# Fitting a nanobody to a bacterial leucine-rich repeat protein

How do you bind a surface where greasy side chains sit among charged ones? This site on a bacterial leucine-rich repeat protein mixes methionines, valines and aromatic rings with arginines and acids. A binder has to cover the nonpolar patches while compensating any charged group that it takes away from water.

The target: MMTSLDKYLEIIKKGFSERENLMAMEPLHSIEEIAPLLDETLTYKEFIDINRLLRQKYIVENPEDMLKDVDFNQLSLPSNTRVIYLMGSKSDVLDFSIYEQVEKILLVGARRVRKIILPQNDCVKALGISSMTNLETIENISFHTGMRYLHVDYGVKLPDFDFIRDLNQLLYLSFTANKNLPELDFIQSSSELRFLDFVDTSIFNYASTVSYLKSLKHLRFLTTGRTNQKQRELLRRELPHVCMREE

The starting nanobody: EVQLVESGGGVVQPGGSLRLSCAASGFTFSKYSMYWYRQAAGIERELIASILPLGFAEYVDSVKGRFTISRDNSENTMYLQMNSLRAEDTGLYYCAAARGPFPFLRRDYLIDYWGQGTLVTVSS

Modelled complex:
Amino acid sequence: MMTSLDKYLEIIKKGFSERENLMAMEPLHSIEEIAPLLDETLTYKEFIDINRLLRQKYIVENPEDMLKDVDFNQLSLPSNTRVIYLMGSKSDVLDFSIYEQVEKILLVGARRVRKIILPQNDCVKALGISSMTNLETIENISFHTGMRYLHVDYGVKLPDFDFIRDLNQLLYLSFTANKNLPELDFIQSSSELRFLDFVDTSIFNYASTVSYLKSLKHLRFLTTGRTNQKQRELLRRELPHVCMREE
Amino acid sequence: EVQLVESGGGVVQPGGSLRLSCAASGFTFSKYSMYWYRQAAGIERELIASILPLGFAEYVDSVKGRFTISRDNSENTMYLQMNSLRAEDTGLYYCAAARGPFPFLRRDYLIDYWGQGTLVTVSS
Repeated sequence: MMTSLDKYLEIIKKGFSERENLMAMEPLHSIEEIAPLLDETLTYKEFIDINRLLRQKYIVENPEDMLKDVDFNQLSLPSNTRVIYLMGSKSDVLDFSIYEQVEKILLVGARRVRKIILPQNDCVKALGISSMTNLETIENISFHTGMRYLHVDYGVKLPDFDFIRDLNQLLYLSFTANKNLPELDFIQSSSELRFLDFVDTSIFNYASTVSYLKSLKHLRFLTTGRTNQKQRELLRRELPHVCMREE
Repeated sequence: EVQLVESGGGVVQPGGSLRLSCAASGFTFSKYSMYWYRQAAGIERELIASILPLGFAEYVDSVKGRFTISRDNSENTMYLQMNSLRAEDTGLYYCAAARGPFPFLRRDYLIDYWGQGTLVTVSS
């Protein structure tokens, strides 16, 4: 009998020229099903294919469940709701505190929202935030120390990312197109991190950033913003075991 | 067989308008996010606009206010209305599709399907 690891290795080694194989896969409820892949010797393309798997089958299980521009506070979802996907919102606050079984939250383009309130538990394993341009606060996120997946894209107004220090079990962290990303010193606590993506993000002190990245003993895949020749040479010299796009 | 076929490109004077279309087949269009990318000569292909299955649209700053992306799920077609065109808008415009609610894919490695492109030339 083929193990789930063997199944995913077979798909990844075939590549994305066989897109129907990825689309036919069942959603990943837990990142643990594929976490061992990240310890394999893989090519850049194979790591890209894993990134696609996480984005298309892990954070998004069933895209038909996406709720658009609802008044979330008047919504009556089942108390055992495990996954919440929102596009837009009619309110300034998204209060998830009553959904004590929620494991995955994806928020897209809810530009009015200033605050998110998570349950006071450790059940959220994946949080995706895109185009939440007025978001200032994520209450109770520090309780979710078992979080495995976080993406923060497109210019949030969070004052800092210090809460990431409490999320020391992250395997995947992405900051794409985030103009206000501070120094990456907070990633030093993410000792389990395998994937780091900060494409098209402003990071201004590369020497200190490289020092923080060296402390991540399990880091396997890195995508970066714009770099000059000196920065590329530094990254390659100091991170010889990390897979990066050749430019 | 998946196909994305762009049309509507052409030559236009500065300040003019064009409407691009992308006809899709071979996949469930309503489940895919759709994108327009543009490539000028000697430059990497860049994302300019996206539209998610439920209609959320996002634009890069250089086209915001001038371009409007839209989709018609009953016709399996995405559109780009381009107004107030400038010389720097000249390039090959690609339709692209990816499954998932991701408004910006800055690296094209997450795109599932690409069109062949349609040429837009803005010159006097």

Residues are numbered sequentially along each chain, without an antibody numbering scheme. Of the nanobody's binding loops, CDR1, CDR2 and CDR3, the last supplies most of the starting interface. A script chooses the replacements, and each mutant is built from and compared with the best design so far. Every structure here is modelled, and every effect on binding is a computed judgment of that model's interface, with nothing measured.

## K31R and R107H

What happens with arginine at CDR1 position 31 and histidine at CDR3 position 107?

Prediction: The calculation favors the pair, and both are kept. R31 preserves lysine's salt bridge to target E64. H107 still rests against target V199 and adds packing and a hydrogen bond with target R245. A mostly neutral histidine may be a better neighbor for that arginine, though neither replacement is tested alone.

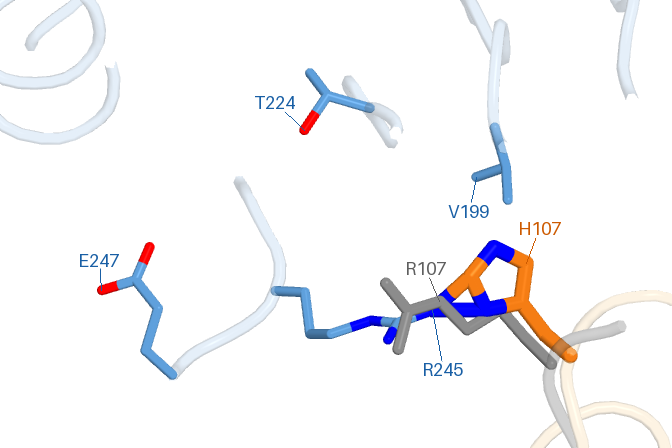
R107H near target V199 and R245, with the old side chain gray, the new one orange and target residues blue. These views use one predicted model apiece and draw its polar contacts as dashes; the text follows the consensus of the predictions, so the two can differ.

## P101E and F102H

Can CDR3 take glutamate at 101 and histidine at 102?

Prediction: This mutant is strongly disfavored and is dropped. P101 lies against target V60, M66 and L106, and F102 against target R55 and H151. The mutant cannot be placed reliably, so its contacts are unknown. Putting a charge on a nonpolar patch is one plausible cost.

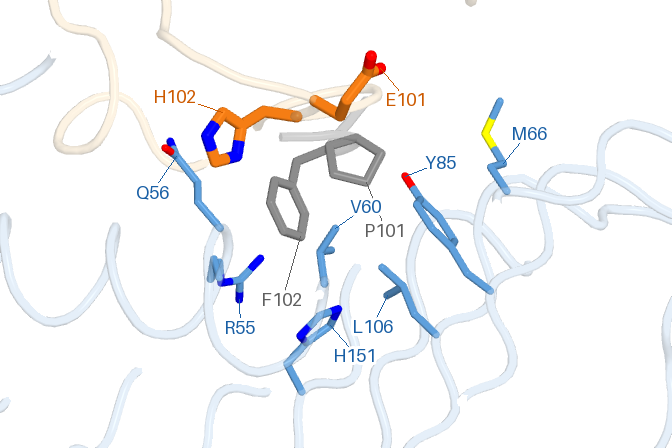
P101E and F102H with target R55, V60, M66, L106 and H151.

## Y109D

How does aspartate compare with tyrosine at CDR3 position 109?

Prediction: Computed binding is about the same, so tyrosine stays. Both residues touch target I48. Backbone hydrogen bonds from binder positions 109 and 111 to target R52 disappear, while binder E58 and Y59 gain contact with target Y154. Losses and gains may roughly cancel.

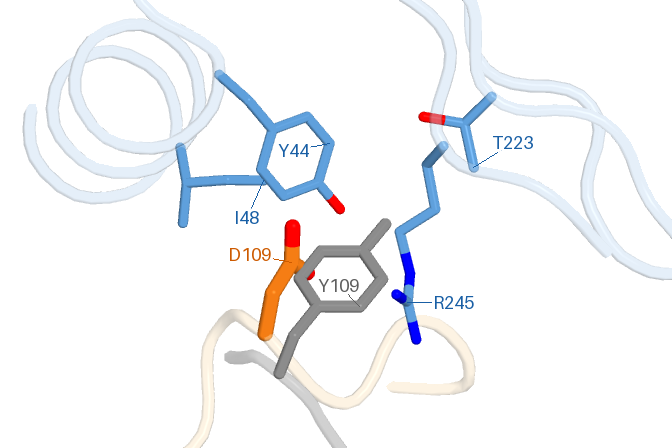
Y109D with target Y44, I48, T223 and R245.

## D112A

What if the aspartate at CDR3 position 112 is trimmed to alanine?

Prediction: Predicted binding is weaker, and D112 is retained. Its carboxylate forms a salt bridge with target R52, which a methyl group cannot do. That loss is a likely cause, although the mutant's position is too uncertain to inspect.

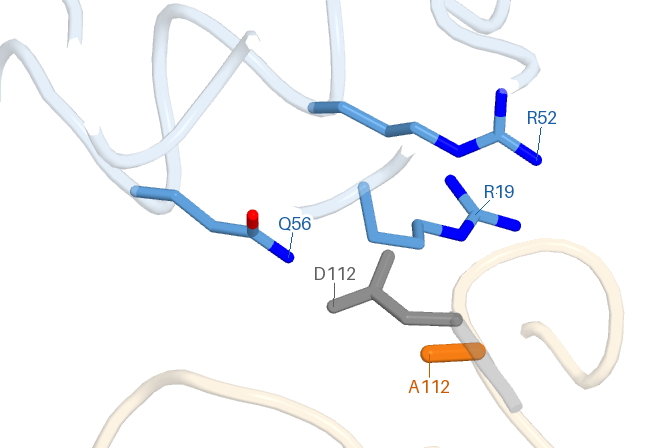
D112A beside target R19, R52 and Q56.

## R99G

What does removing the side chain at CDR3 position 99 do?

Prediction: Glycine is favored by the calculation and carried forward. R99 presses against target M23 and Q56 and has a backbone hydrogen bond to Q56, whereas G99 only grazes them. Contacts alone do not explain the gain. Glycine may relieve crowding or let the loop bend more easily.

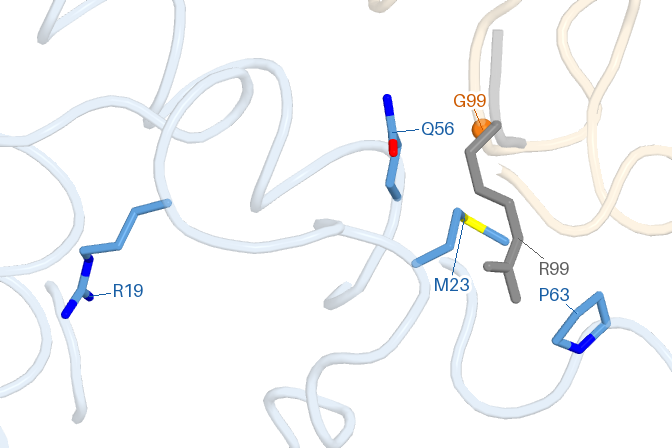
R99G with target M23, Q56 and P63.

## G99Y and H107R

How does CDR3 fare with tyrosine at 99 and arginine back at 107?

Prediction: Modelled binding is much weaker, and neither is kept. Y99 reaches beyond glycine to lie against target M23, Q56 and P63. R107 still meets target V199, but replaces histidine's hydrogen bond to target R245 with a nearby positive charge. Repulsion, bulk at 99 or both could be responsible.

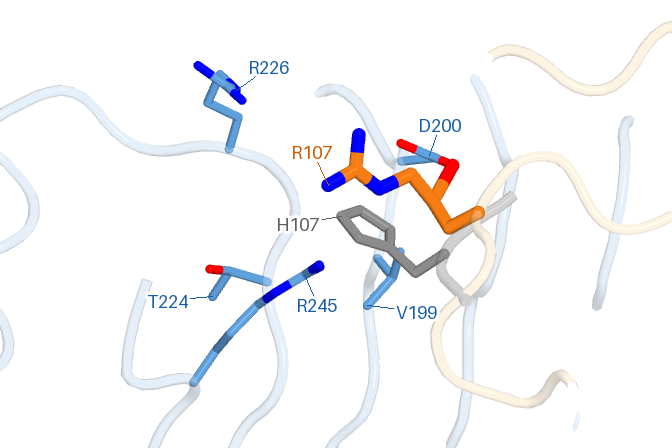
H107R near target V199, D200 and R245.

## F104P

Can proline stand in for phenylalanine at CDR3 position 104?

Prediction: The calculation strongly disfavors it, so F104 stays. The phenyl ring rests on target Y154, which proline hardly reaches. Binder F56, P101 and P103 also lose contact with target G109, L106 and V108, respectively. Losing the ring or constraining the backbone seems to loosen neighboring parts of the interface.

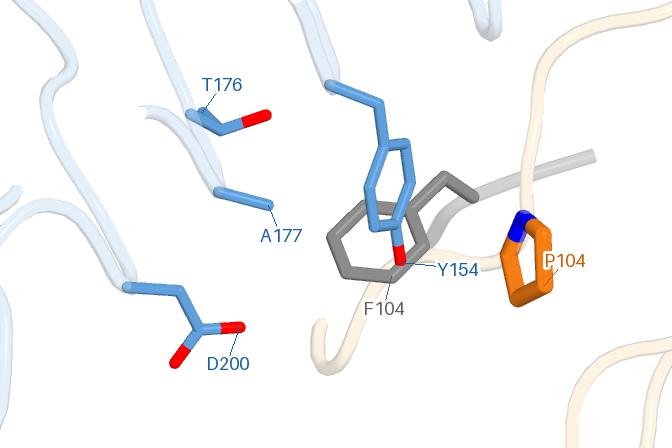
F104P with target Y154, T176 and A177.

## H107F and I111E

What follows from phenylalanine at 107 and glutamate at 111 in CDR3?

Prediction: Predicted binding falls sharply, and the mutant is discarded. Phenylalanine cannot reproduce the hydrogen bond from H107 to target R245, while glutamate adds a charge where I111 only brushes target R52. With no dependable model of the complex, the cause remains open.

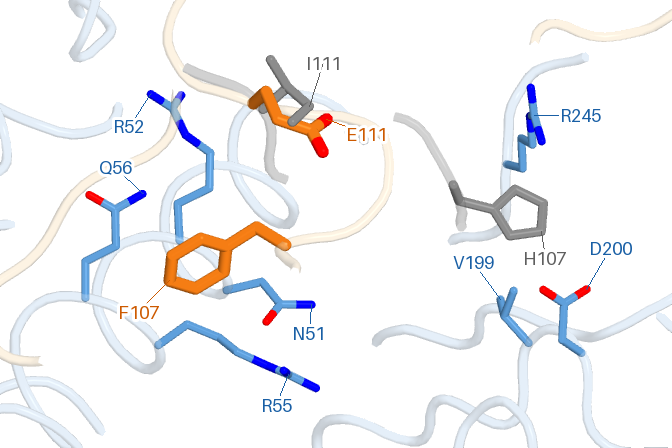
H107F and I111E laid onto the earlier design's pose, near target R52, V199 and R245.

## R106Y

What if tyrosine replaces arginine at CDR3 position 106?

Prediction: The calculation is essentially indifferent, and R106 remains. Arginine forms a salt bridge with target D200, while tyrosine settles against target Y154, T176 and A177. In this design, ring packing appears to make up for the lost charge pair.

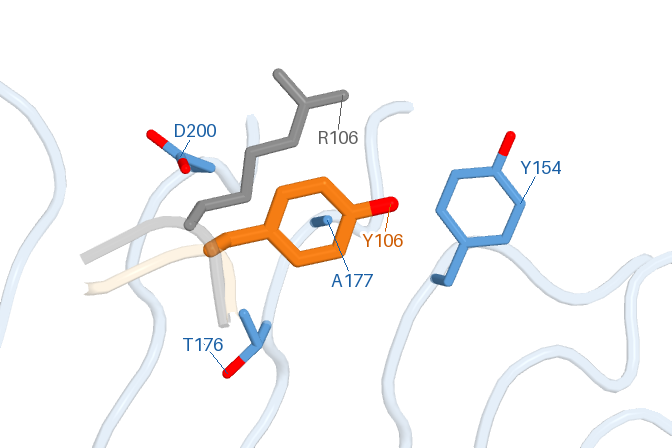
R106Y with target Y154, T176, A177 and D200.

## L54G and G55D

How does CDR2 respond to glycine at 54 and aspartate at 55?

Prediction: Predicted binding is stronger, making this the best design so far. Position 54 gives up its contact with target M66 and M87 but keeps its backbone hydrogen bond to target K68. D55 just reaches that lysine, where G55 has no steady partner. These contacts do not account for the gain, though an easier turn or attraction to K68 might.

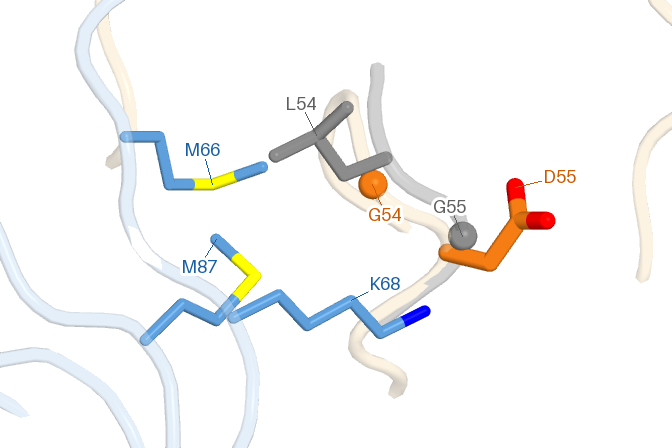
L54G and G55D beside target M66, K68 and M87.

## R31Y and G99Y

What do tyrosines at CDR1 position 31 and CDR3 position 99 bring?

Prediction: Together they are heavily disfavored and are left behind. Y31 offers target E64 a hydrogen bond in place of arginine's salt bridge. Y99 trades glycine's backbone hydrogen bond to target Q56 for packing on target M23 and Q56, and binder Y32 loses its own contact with M23. Both mutants containing Y99 fare badly, which suggests crowding, but neither isolates it.

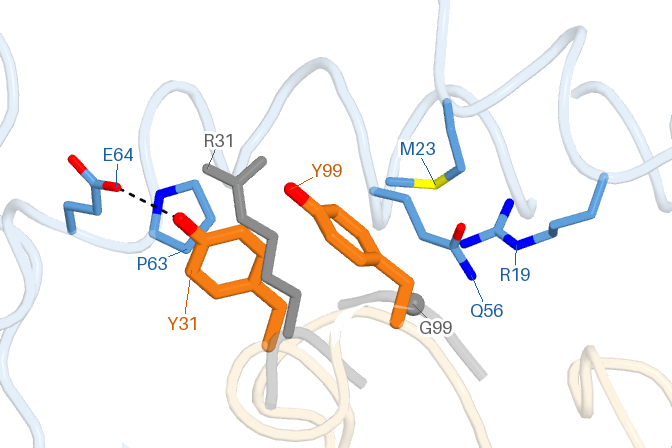
G99Y and R31Y with target M23, Q56 and E64.

## G100L and P101W

What happens when CDR3 positions 100 and 101 grow to leucine and tryptophan?

Prediction: Computed binding weakens, so glycine and proline stay. L100 leans on target R55 and Q56, which G100 scarcely touches. W101 keeps target V60 and reaches target P63, M66 and M87, but leaves L106. Meanwhile binder F56 loses contact with target V108, R111 and S131, so the added bulk may come at CDR2's expense.

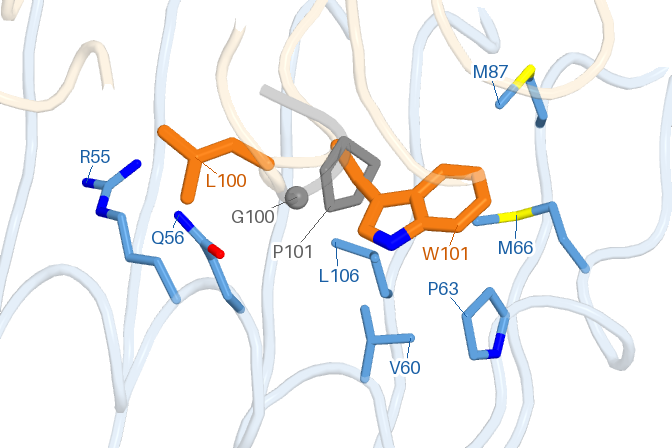
P101W and G100L among target R55, Q56, V60, M66 and M87.

## Y109D in a changed background

How does aspartate at 109 fare now that the binder carries G54, D55 and G99?

Prediction: This time the calculation favors it, and it is adopted. Y109 touches target I48 and R245 and hydrogen-bonds to target T223. D109 keeps I48, hydrogen-bonds to target Y44 and forms a salt bridge with R245. The earlier Y109D mutant lacks these polar links, which may explain the difference. A replacement's value can depend on the rest of the binder.

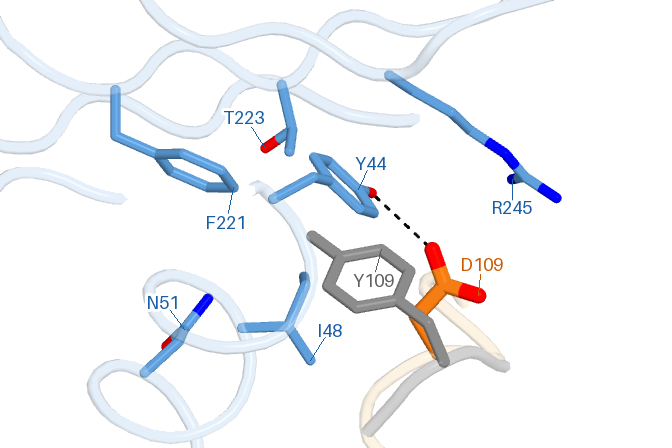
Y109D with target Y44, I48, T223 and R245.

## D112Q

Can glutamine take over from aspartate at CDR3 position 112?

Prediction: Predicted binding is far weaker, and D112 stays. Glutamine preserves the hydrogen bond to target Q56 and still touches target R52, but the salt bridge is gone. New backbone hydrogen bonds from binder D109 and I111 to R52 do not appear to compensate. Taken with D112A, this points to the negative charge as the important feature.

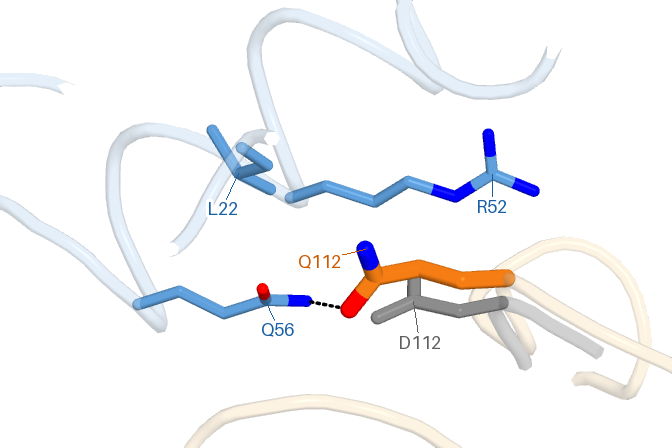
D112Q beside target R52 and Q56.

## L105P and D108T

What do proline at 105 and threonine at 108 do for CDR3?

Prediction: The pair is favored and joins the best design so far. L105 and D108 make only glancing contact with target R55 and R245, respectively. Now the P105 backbone hydrogen-bonds to R55, and T108 to R245. Binder R106 also leaves target D200, gaining a salt bridge to target D153 and a hydrogen bond to target S174. Proline may set a useful loop shape, but the credit cannot be divided.

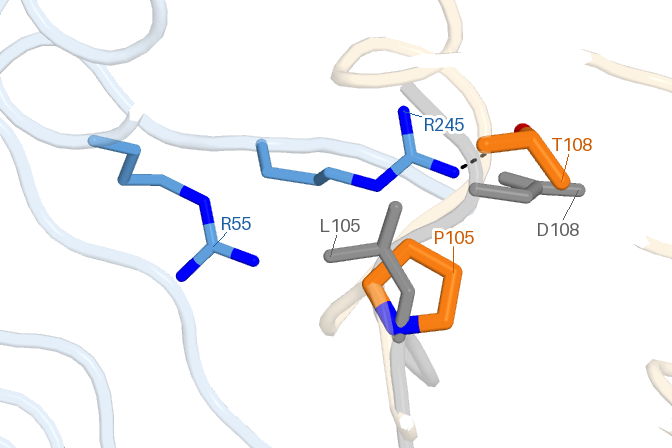
L105P and D108T with target R55 and R245.

## F102L and R106Y

How does CDR3 handle leucine at 102 together with tyrosine at 106?

Prediction: Modelled binding drops steeply, and both are rejected. L102 keeps phenylalanine's contact with target R55 but loses target H151. R106 by now pairs with target D153 and D197 and hydrogen-bonds to target S174, T176 and the F175 backbone. Y106 merely skims the surface, and the nanobody shifts. Arginine probably has more to lose than when R106Y is tried alone, though F102L may contribute too.

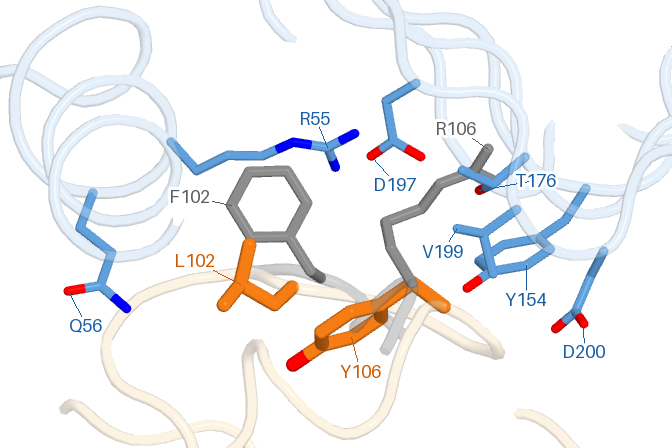
R106Y and F102L with target R55, Y154, T176 and D197.

## G99R

What if arginine returns to CDR3 position 99?

Prediction: The reversal is disfavored by the calculation, so G99 stays. Unlike glycine, arginine sits firmly against target M23 and Q56, with a backbone hydrogen bond to Q56. However, binder Y32 loses M23, and binder P105 and L110 lose their contacts with target R55. A large side chain here seems to cost more than it adds.

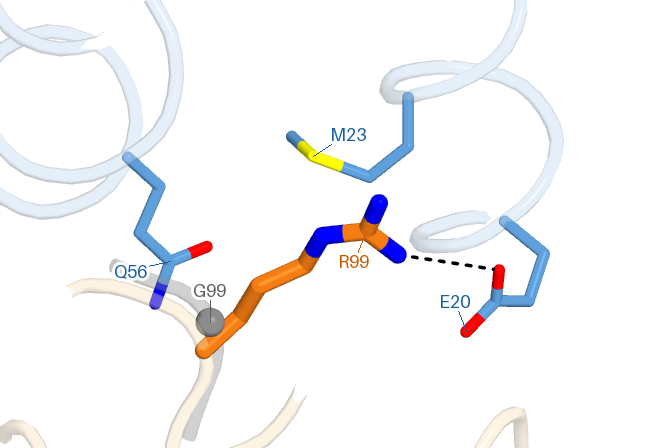
G99R near target E20, M23 and Q56.

## The resulting design

The best design overall carries K31R, L54G, G55D, R99G, L105P, R107H, D108T and Y109D. Its predicted binding is far stronger than that of the starting nanobody, and its interface is modelled with confidence.

The final sequence: EVQLVESGGGVVQPGGSLRLSCAASGFTFSRYSMYWYRQAAGIERELIASILPGDFAEYVDSVKGRFTISRDNSENTMYLQMNSLRAEDTGLYYCAAAGGPFPFPRHTDLIDYWGQGTLVTVSS

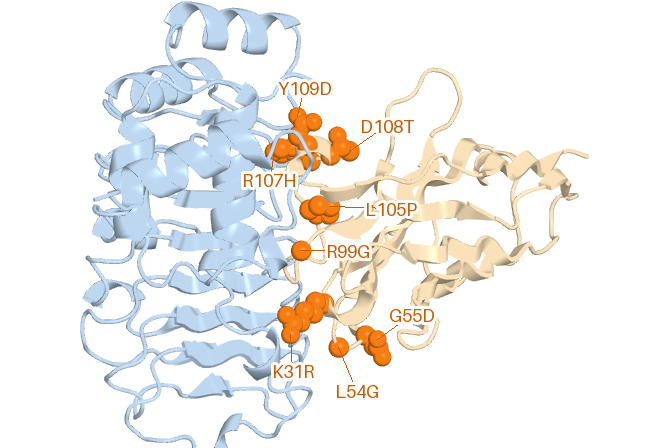
The whole final complex, with the target pale blue, the binder pale orange and side chains that differ from the start as orange spheres.

## What this target wants from a binder

The predictions favor a nonpolar center built from rings. Binder P101 and P103 cover target V60, Y85, L106, V108 and S130, while F102 meets target R55 and H151, and F104 meets target Y154. In CDR2, L52 and F56 cover target M87, although neither position is varied.

Around that center, they favor complementary charges: binder R31 for target E64, R106 for target D153 and D197, D109 for target R245, and D112 for target R52. The acid at 112 has the most direct support, while the preferences at 106 and 109 appear to depend on the surrounding loop. Binder H107 and T108 give target R245 hydrogen-bond partners.

Glycine is preferred at 99, and G54 with D55 and P105 with T108 are favored as pairs. The calculations argue against bulk at 99, a neutral residue at 112 and proline at 104. Less directly, they warn against charge or extra bulk around 101 and a positive charge beside target R245. Added local contact is a poor guide on this surface, since larger side chains often gain it while other parts of the modelled interface let go.